Interviewer: The target is the primosomal protein N C-terminal domain-containing protein from an Acidobacteriota bacterium: MHYPPSTALANVIAQHAKLEEAARVATEIGKFLERLDAPEQRIKVLGPTPAPLARIEGRYRIQFLLKSISRARLHEVLRRLADECDRQGIPPQSVMIDMDPVSIM

The starting nanobody, numbered sequentially along its chain, is: QVQLVESGGGLVQVGGSLRLSCVVSGSISDLNYIGWYRQAPGKRREMVADILHGGFKIYAGSVKGRFTISRDNAKKTSYLQMNNVKPEDTGVYYCRLNLERDYWGQGTQVTVSS

Designer: Every structure and every change in binding here is a computed prediction, unconfirmed by measurement.

Interviewer: In the binder's CDR2, Lys57 only grazes target Ile97. Is K57L predicted to be the better binder?

Designer: No, predicted comparable, so the starting design remains the current lead. Leucine also just brushes Ile97, suggesting this side chain contributes little.

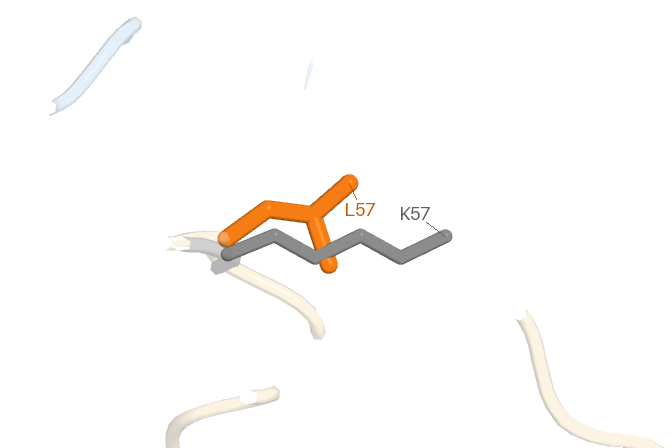
K57L, with no target residue near enough to draw; close-ups show old side chains gray, new ones orange and target residues blue. Here and below, any dashes link polar atoms that lie close in one sampled model; the text goes by what most predictions agree on, which may be fewer bonds.

Interviewer: Next come L52F and F56Y in CDR2. Leu52 rests on target Arg79 and Ala82, while Phe56 lies against Ala82, Cys85, Asp86, Ile90, Pro91, Pro92 and Val95. Would you expect the pair to loosen the binder's hold?

Designer: Yes, it loosens in the prediction. Phe52 additionally reaches target His75 and Leu78. Tyr56 hydrogen-bonds to the target backbone at Cys85, Asp86 and Ile90, but stops packing against Ile90. Extra bulk or a buried hydroxyl may be costly, though I can't separate the changes.

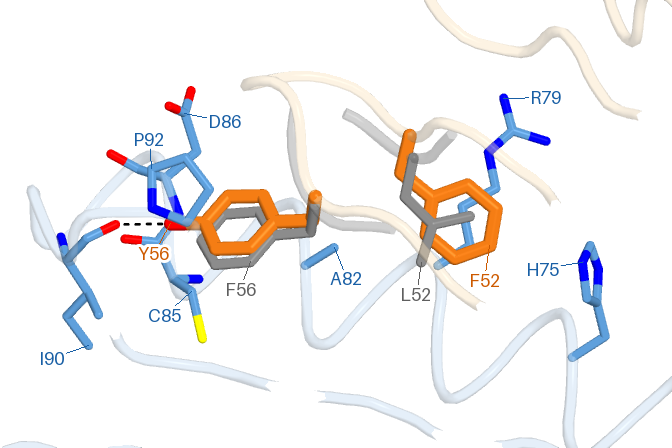
L52F and F56Y, with target residues including His75, Arg79, Cys85, Asp86 and Ile90.

Interviewer: K57E alters that peripheral lysine, and N98L replaces a CDR3 asparagine that hydrogen-bonds to target Arg79. Is this mutant stronger than the current lead, or weaker?

Designer: Predicted far weaker, with no reliable bound arrangement. Leucine's side chain cannot make that hydrogen bond, and glutamate reverses a charge, but either change could be responsible.

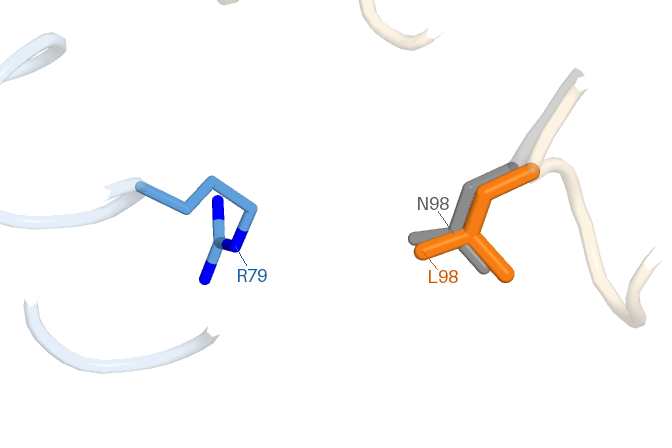
N98L beside target Arg79.

Interviewer: Binder Tyr59, in CDR2, pairs backbone to backbone with target Ile97 and Met99. Binder Arg96, in CDR3, skims target His75. Verdict on Y59K with R96Y?

Designer: Predicted beneficial, and this becomes the current lead. Lys59 keeps the backbone pairing, and Tyr96 lightly touches target Arg79. Binder Met47 and Ile58 gain contact with target His75, and Ile58 with Arg79. Meanwhile binder His53 leaves target Asp86, Ile58 leaves Met99, and Asn98 loses its bond to Arg79. The interface seems to resettle, but neither change can take the credit alone.

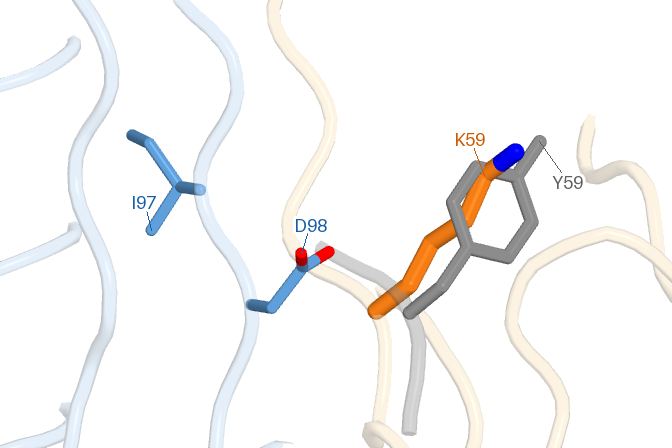
Y59K beside target Ile97 and Asp98.

Interviewer: Ile58, in CDR2, now sits against target His75, Leu78, Arg79 and Ile97. Tell me plainly whether I58Q helps or harms binding.

Designer: It harms predicted binding severely, leaving no trustworthy pose. Target Leu78 and Ile97 offer a greasy surface, where a polar amide would probably give up water without adequate compensation.

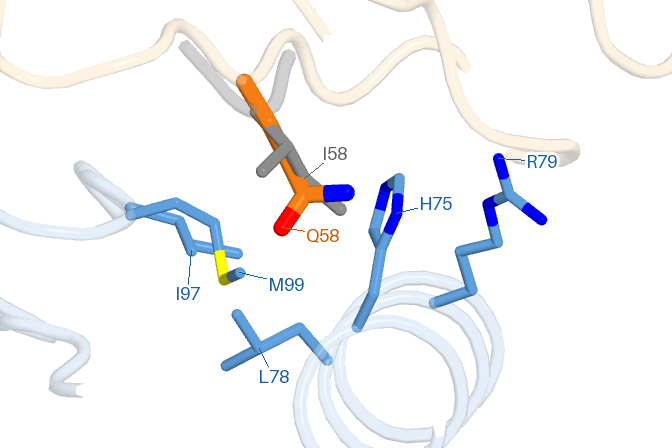
I58Q laid onto the earlier design's pose, with target His75, Leu78, Arg79, Ile97 and Met99.

Interviewer: His53, in CDR2, has no consistent target contact in the current lead. Is H53R predicted to bind better?

Designer: Yes, predicted better, so it joins the current lead. Arg53 has no consistent partner either, so contacts don't explain the gain. Attraction toward target Asp83 and Asp86 is one possibility.

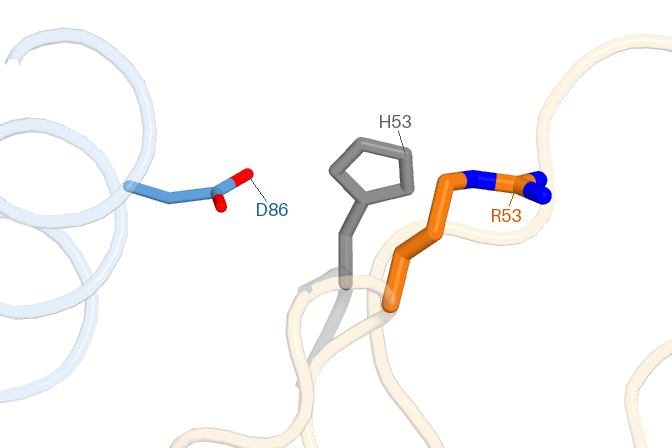
H53R near target Asp86.

Interviewer: Tyr33, in CDR1, leans on target Arg79 and hydrogen-bonds to it. Would you expect Y33E to loosen the hold?

Designer: No, it tightens the predicted hold, and we carry it forward. Glu33 still lies against Arg79, now with a salt bridge, and hydrogen-bonds to target His75. Binder Arg53 also gains a salt bridge to target Asp83. Binder Tyr37 and Asp50 lose their links to Arg79, and Met47 leaves target Met99. Better charge pairing along the target helix likely outweighs those losses.

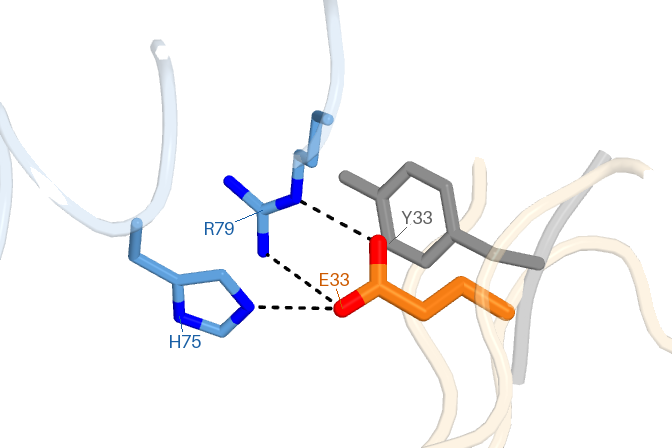
Y33E with target His75 and Arg79.

Interviewer: Asp50, in CDR2, hydrogen-bonds to target His75. Does D50F make a stronger binder or a weaker one?

Designer: A much weaker one, by prediction. Phe50 presses against His75, while binder Glu33 and Met47 both lose their contacts with that histidine, Met47 touching target Met99 instead. The large ring probably crowds its neighbors.

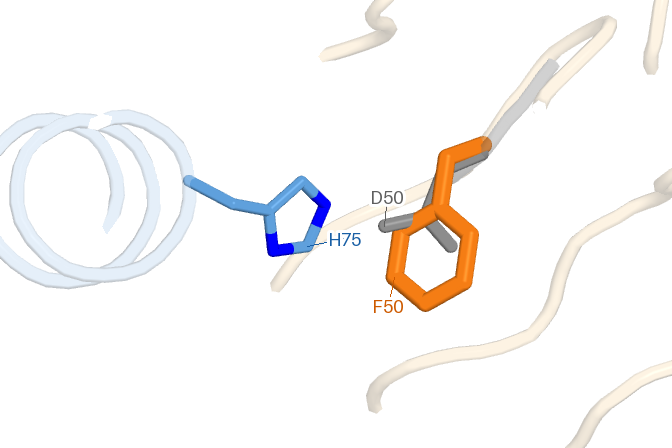
D50F beside target His75.

Interviewer: E33Y and K59Y restore both tyrosines. Glu33 engages target His75 and Arg79, and Lys59 pairs with the backbone of target Ile97 and Met99. Verdict?

Designer: Predicted detrimental. Tyr59 preserves the pairing. Tyr33 touches Arg79 and hydrogen-bonds to target Asp83, which loses its salt bridge with binder Arg53. Binder Asp50 takes over the bridge to Arg79. This fits the earlier advantage of Glu33, although position 59 may contribute too.

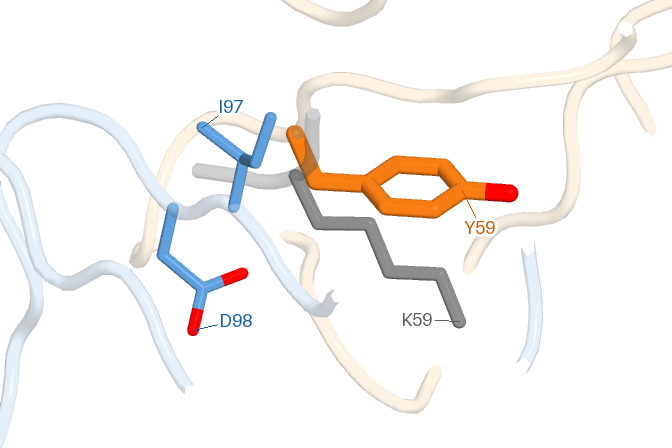
K59Y beside target Ile97 and Asp98.

Interviewer: In the current lead, binder Ile58 nestles against target Leu78 and Ile97. Does I58L help or harm?

Designer: Neither, really, in the prediction, so isoleucine stays. Leu58 keeps Ile97 and trades Leu78 for His75, while binder Met47 shifts from target His75 to Met99. A different hydrophobic shape seems acceptable.

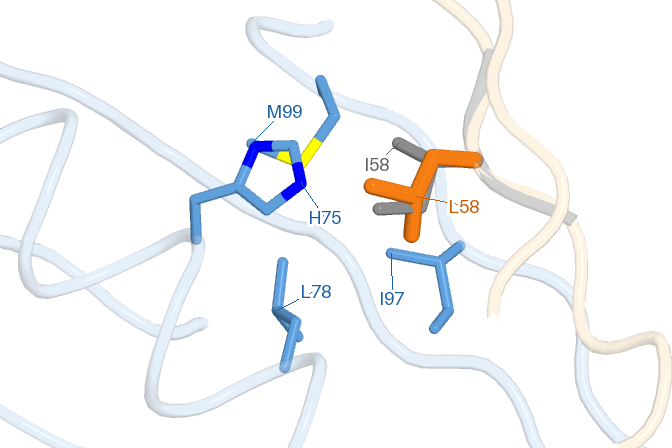
I58L among target His75, Leu78, Ile97 and Met99.

Interviewer: I58V puts a smaller side chain at that same spot by target Leu78 and Ile97. Is it predicted to be better?

Designer: No, predicted comparable. Val58 contacts target Ile97 and Met99, and binder Glu33 packs less against target Arg79. Valine apparently still covers enough of the nonpolar patch.

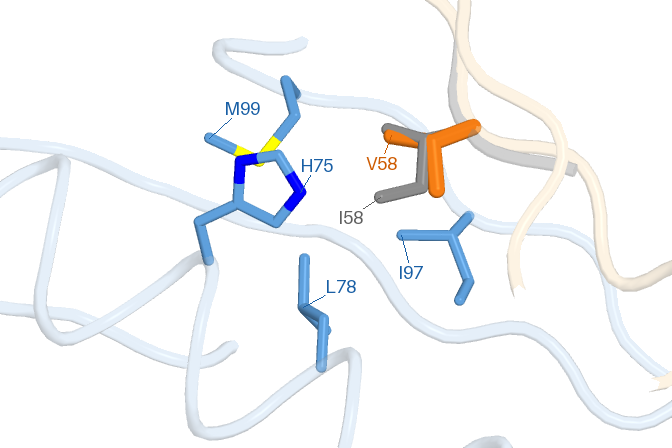
I58V among target His75, Leu78, Ile97 and Met99.

Interviewer: Gly55, in CDR2, hardly reaches target Pro92. Would you expect G55D to loosen the hold?

Designer: No, the predicted hold is essentially unchanged, and we keep glycine. Asp55 rests against Pro92, so there seems to be room for it, but the added contact brings no evident benefit.

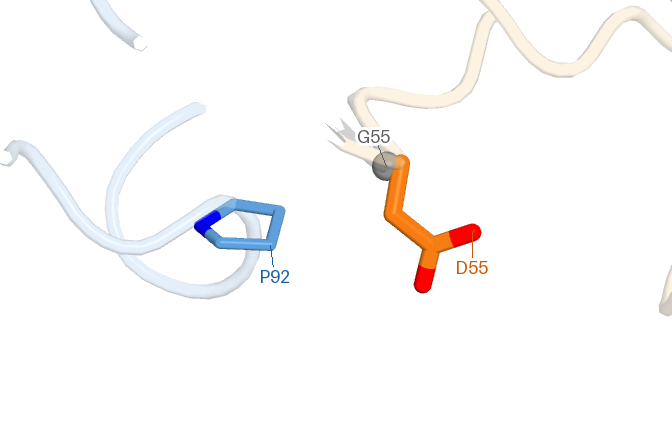
G55D beside target Pro92.

Interviewer: I58E replaces the binder's isoleucine against target Leu78 and Ile97 with an acid. Stronger or weaker?

Designer: Far weaker in the prediction, which finds no convincing way to seat the binder. Burying a charge against hydrocarbon side chains is costly, a likely reason that echoes the glutamine result.

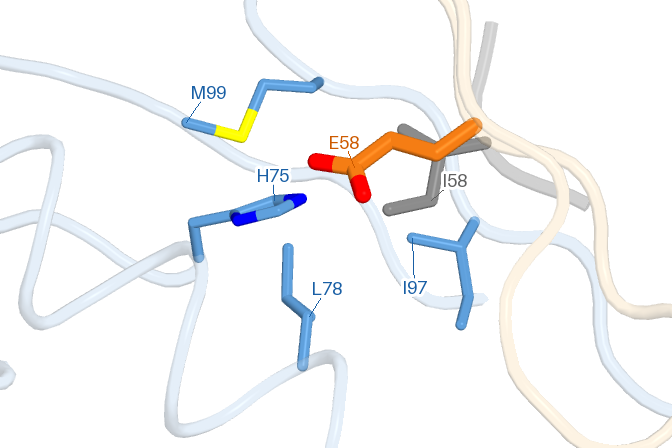
I58E with target His75, Leu78, Ile97 and Met99.

Interviewer: Now I58M with Y96F. Binder Ile58 touches target Leu78 and Ile97, and binder Tyr96 only brushes target His75 and Arg79. Verdict?

Designer: Predicted neutral, so neither is adopted. Met58 spans target His75, Leu78, Ile97 and Met99, and Phe96 still skims Arg79. Binder Lys57 adds a backbone hydrogen bond to Ile97. Methionine plausibly fits because it is nonpolar, and the Tyr96 hydroxyl looks dispensable in this combination.

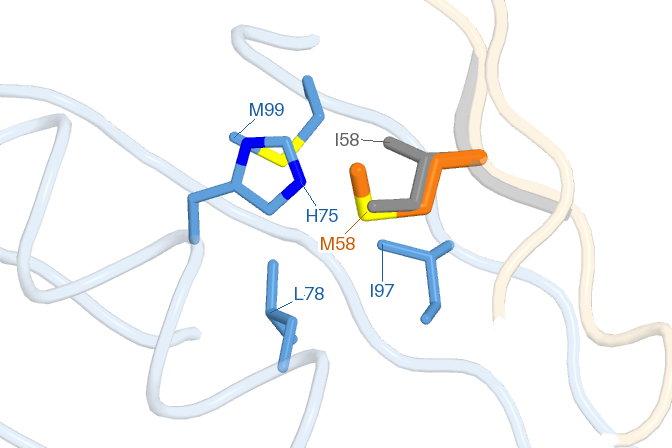
I58M among target His75, Leu78, Ile97 and Met99.

Interviewer: Take those same binder residues, with the same contacts, and make I58Q with Y96L. Does that help or harm?

Designer: It harms predicted binding greatly. Gln58 hydrogen-bonds to target His75 and touches Ile97 and Met99, but not Leu78. Leu96 has no lasting contact. Binder Asp50 loses its bond to His75, and Leu52 slips off target Arg79. Glutamine was damaging alone earlier, so I suspect it again, without excluding Leu96.

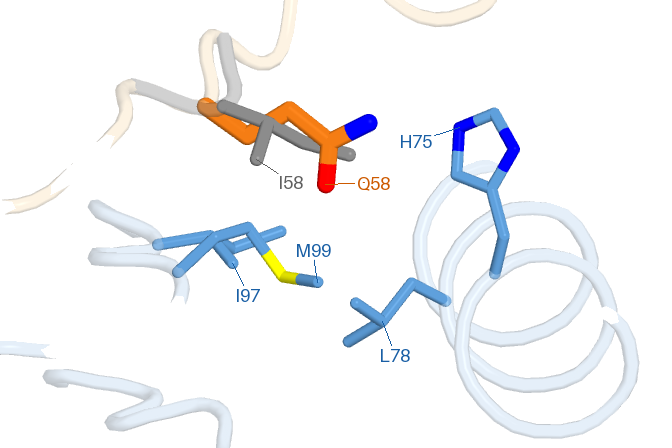
I58Q with target His75, Leu78, Ile97 and Met99.

Interviewer: D50G removes the binder side chain that hydrogen-bonds to target His75. Is that predicted to be the better binder?

Designer: No, predicted comparable, and Asp50 stays. Gly50 makes no regular contact, but binder Glu33 now packs against His75, and binder Asn98 against target Arg79. The hydrogen bond seems expendable, which suggests the trouble with phenylalanine was its bulk.

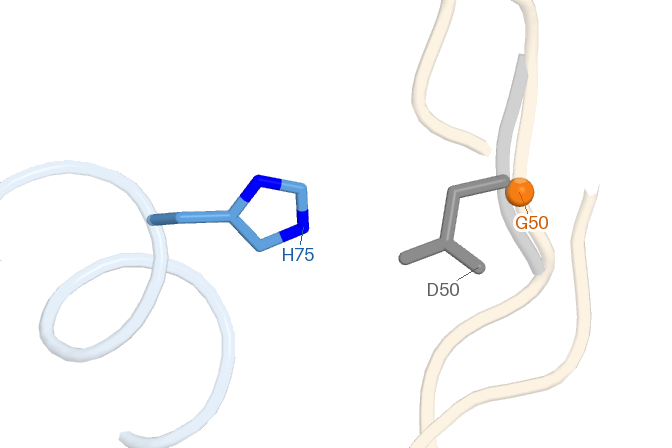
D50G near target His75.

Interviewer: Binder Leu52 lies across target Leu78, Arg79 and Ala82. Would you expect L52A to loosen the hold?

Designer: Yes, it loosens sharply in the prediction. Ala52 scarcely reaches target Ala82 and Asp83. Binder Glu33 loses its bond to target His75, and Arg53 its salt bridge to Asp83, though Asp50 and Ile58 pick up target Arg79. Leucine probably fills space against the helix and steadies the surrounding polar contacts.

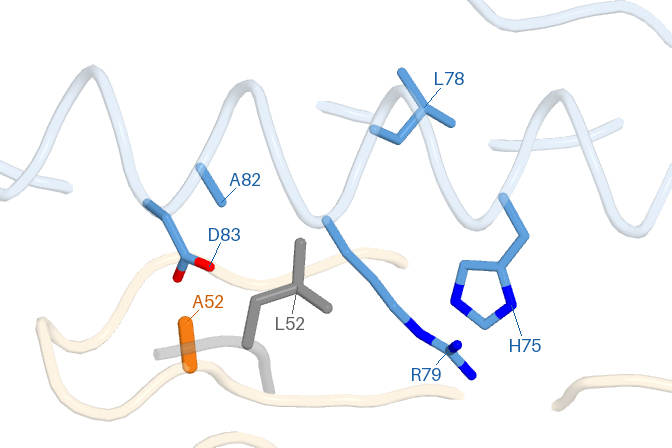
L52A with target His75, Leu78, Arg79, Ala82 and Asp83.

Interviewer: Gly54, in CDR2, makes only glancing contact with target Asp86 and Pro92. Does G54S give a stronger binder or a weaker one?

Designer: A weaker one, as predicted. Ser54 presses on Asp86, while binder Leu52 loses target Ala82, and binder Glu33 and Met47 lose target His75. Even a small side chain may displace the loop here, or the turn may need glycine's flexibility.

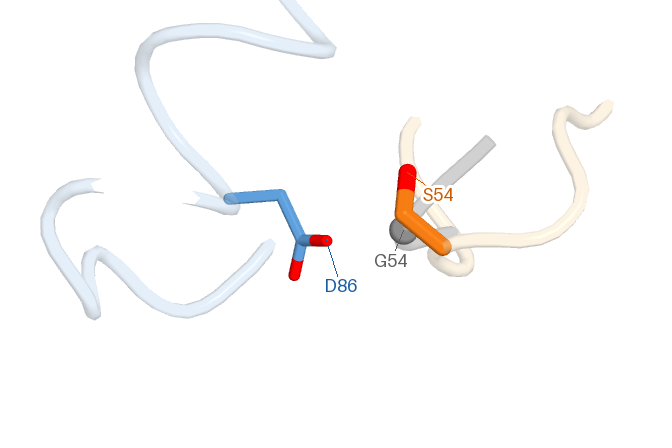
G54S beside target Asp86.

Interviewer: Which design comes out best overall?

Designer: The current lead, carrying Y33E, H53R, Y59K and R96Y. It is predicted to bind far better than the start, with a confidently modelled interface. Its sequence is: QVQLVESGGGLVQVGGSLRLSCVVSGSISDLNEIGWYRQAPGKRREMVADILRGGFKIKAGSVKGRFTISRDNAKKTSYLQMNNVKPEDTGVYYCYLNLERDYWGQGTQVTVSS

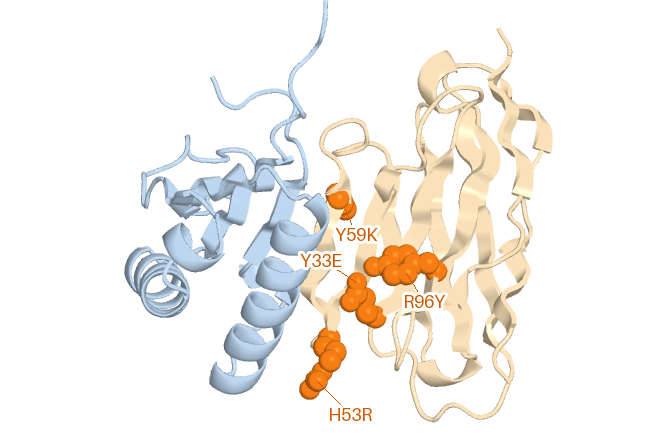
The final complex, with the target pale blue, the binder pale orange and side chains differing from the start as orange spheres.

Interviewer: What does this target want from a binder?

Designer: The predictions favor a hydrophobic center, carried by CDR2, with matched charges around it. Binder position 58 needs a nonpolar side chain by target Leu78 and Ile97: isoleucine, leucine and valine all serve, as does methionine alongside Y96F. Leu52 covers the helix at target Leu78, Arg79 and Ala82, and Phe56 fills the surface from Ala82 to Val95.

Around them, the predictions favor an acid at binder position 33, facing target His75 and Arg79, and arginine at 53, facing target Asp83. Binder Lys59 and Gly61 make backbone hydrogen bonds with the target strand at Ile97 and Met99, and framework Lys64 forms a salt bridge with target Asp98. Lys59 and Tyr96 are favored as a pair, while binder positions 55 and 57 each tolerate a substitution without gain.

The predictions argue against polar or charged side chains at binder position 58, a bulky ring at 50, shrinking Leu52, enlarging 52 and 56 together, combining K57E with N98L, and giving up Gly54.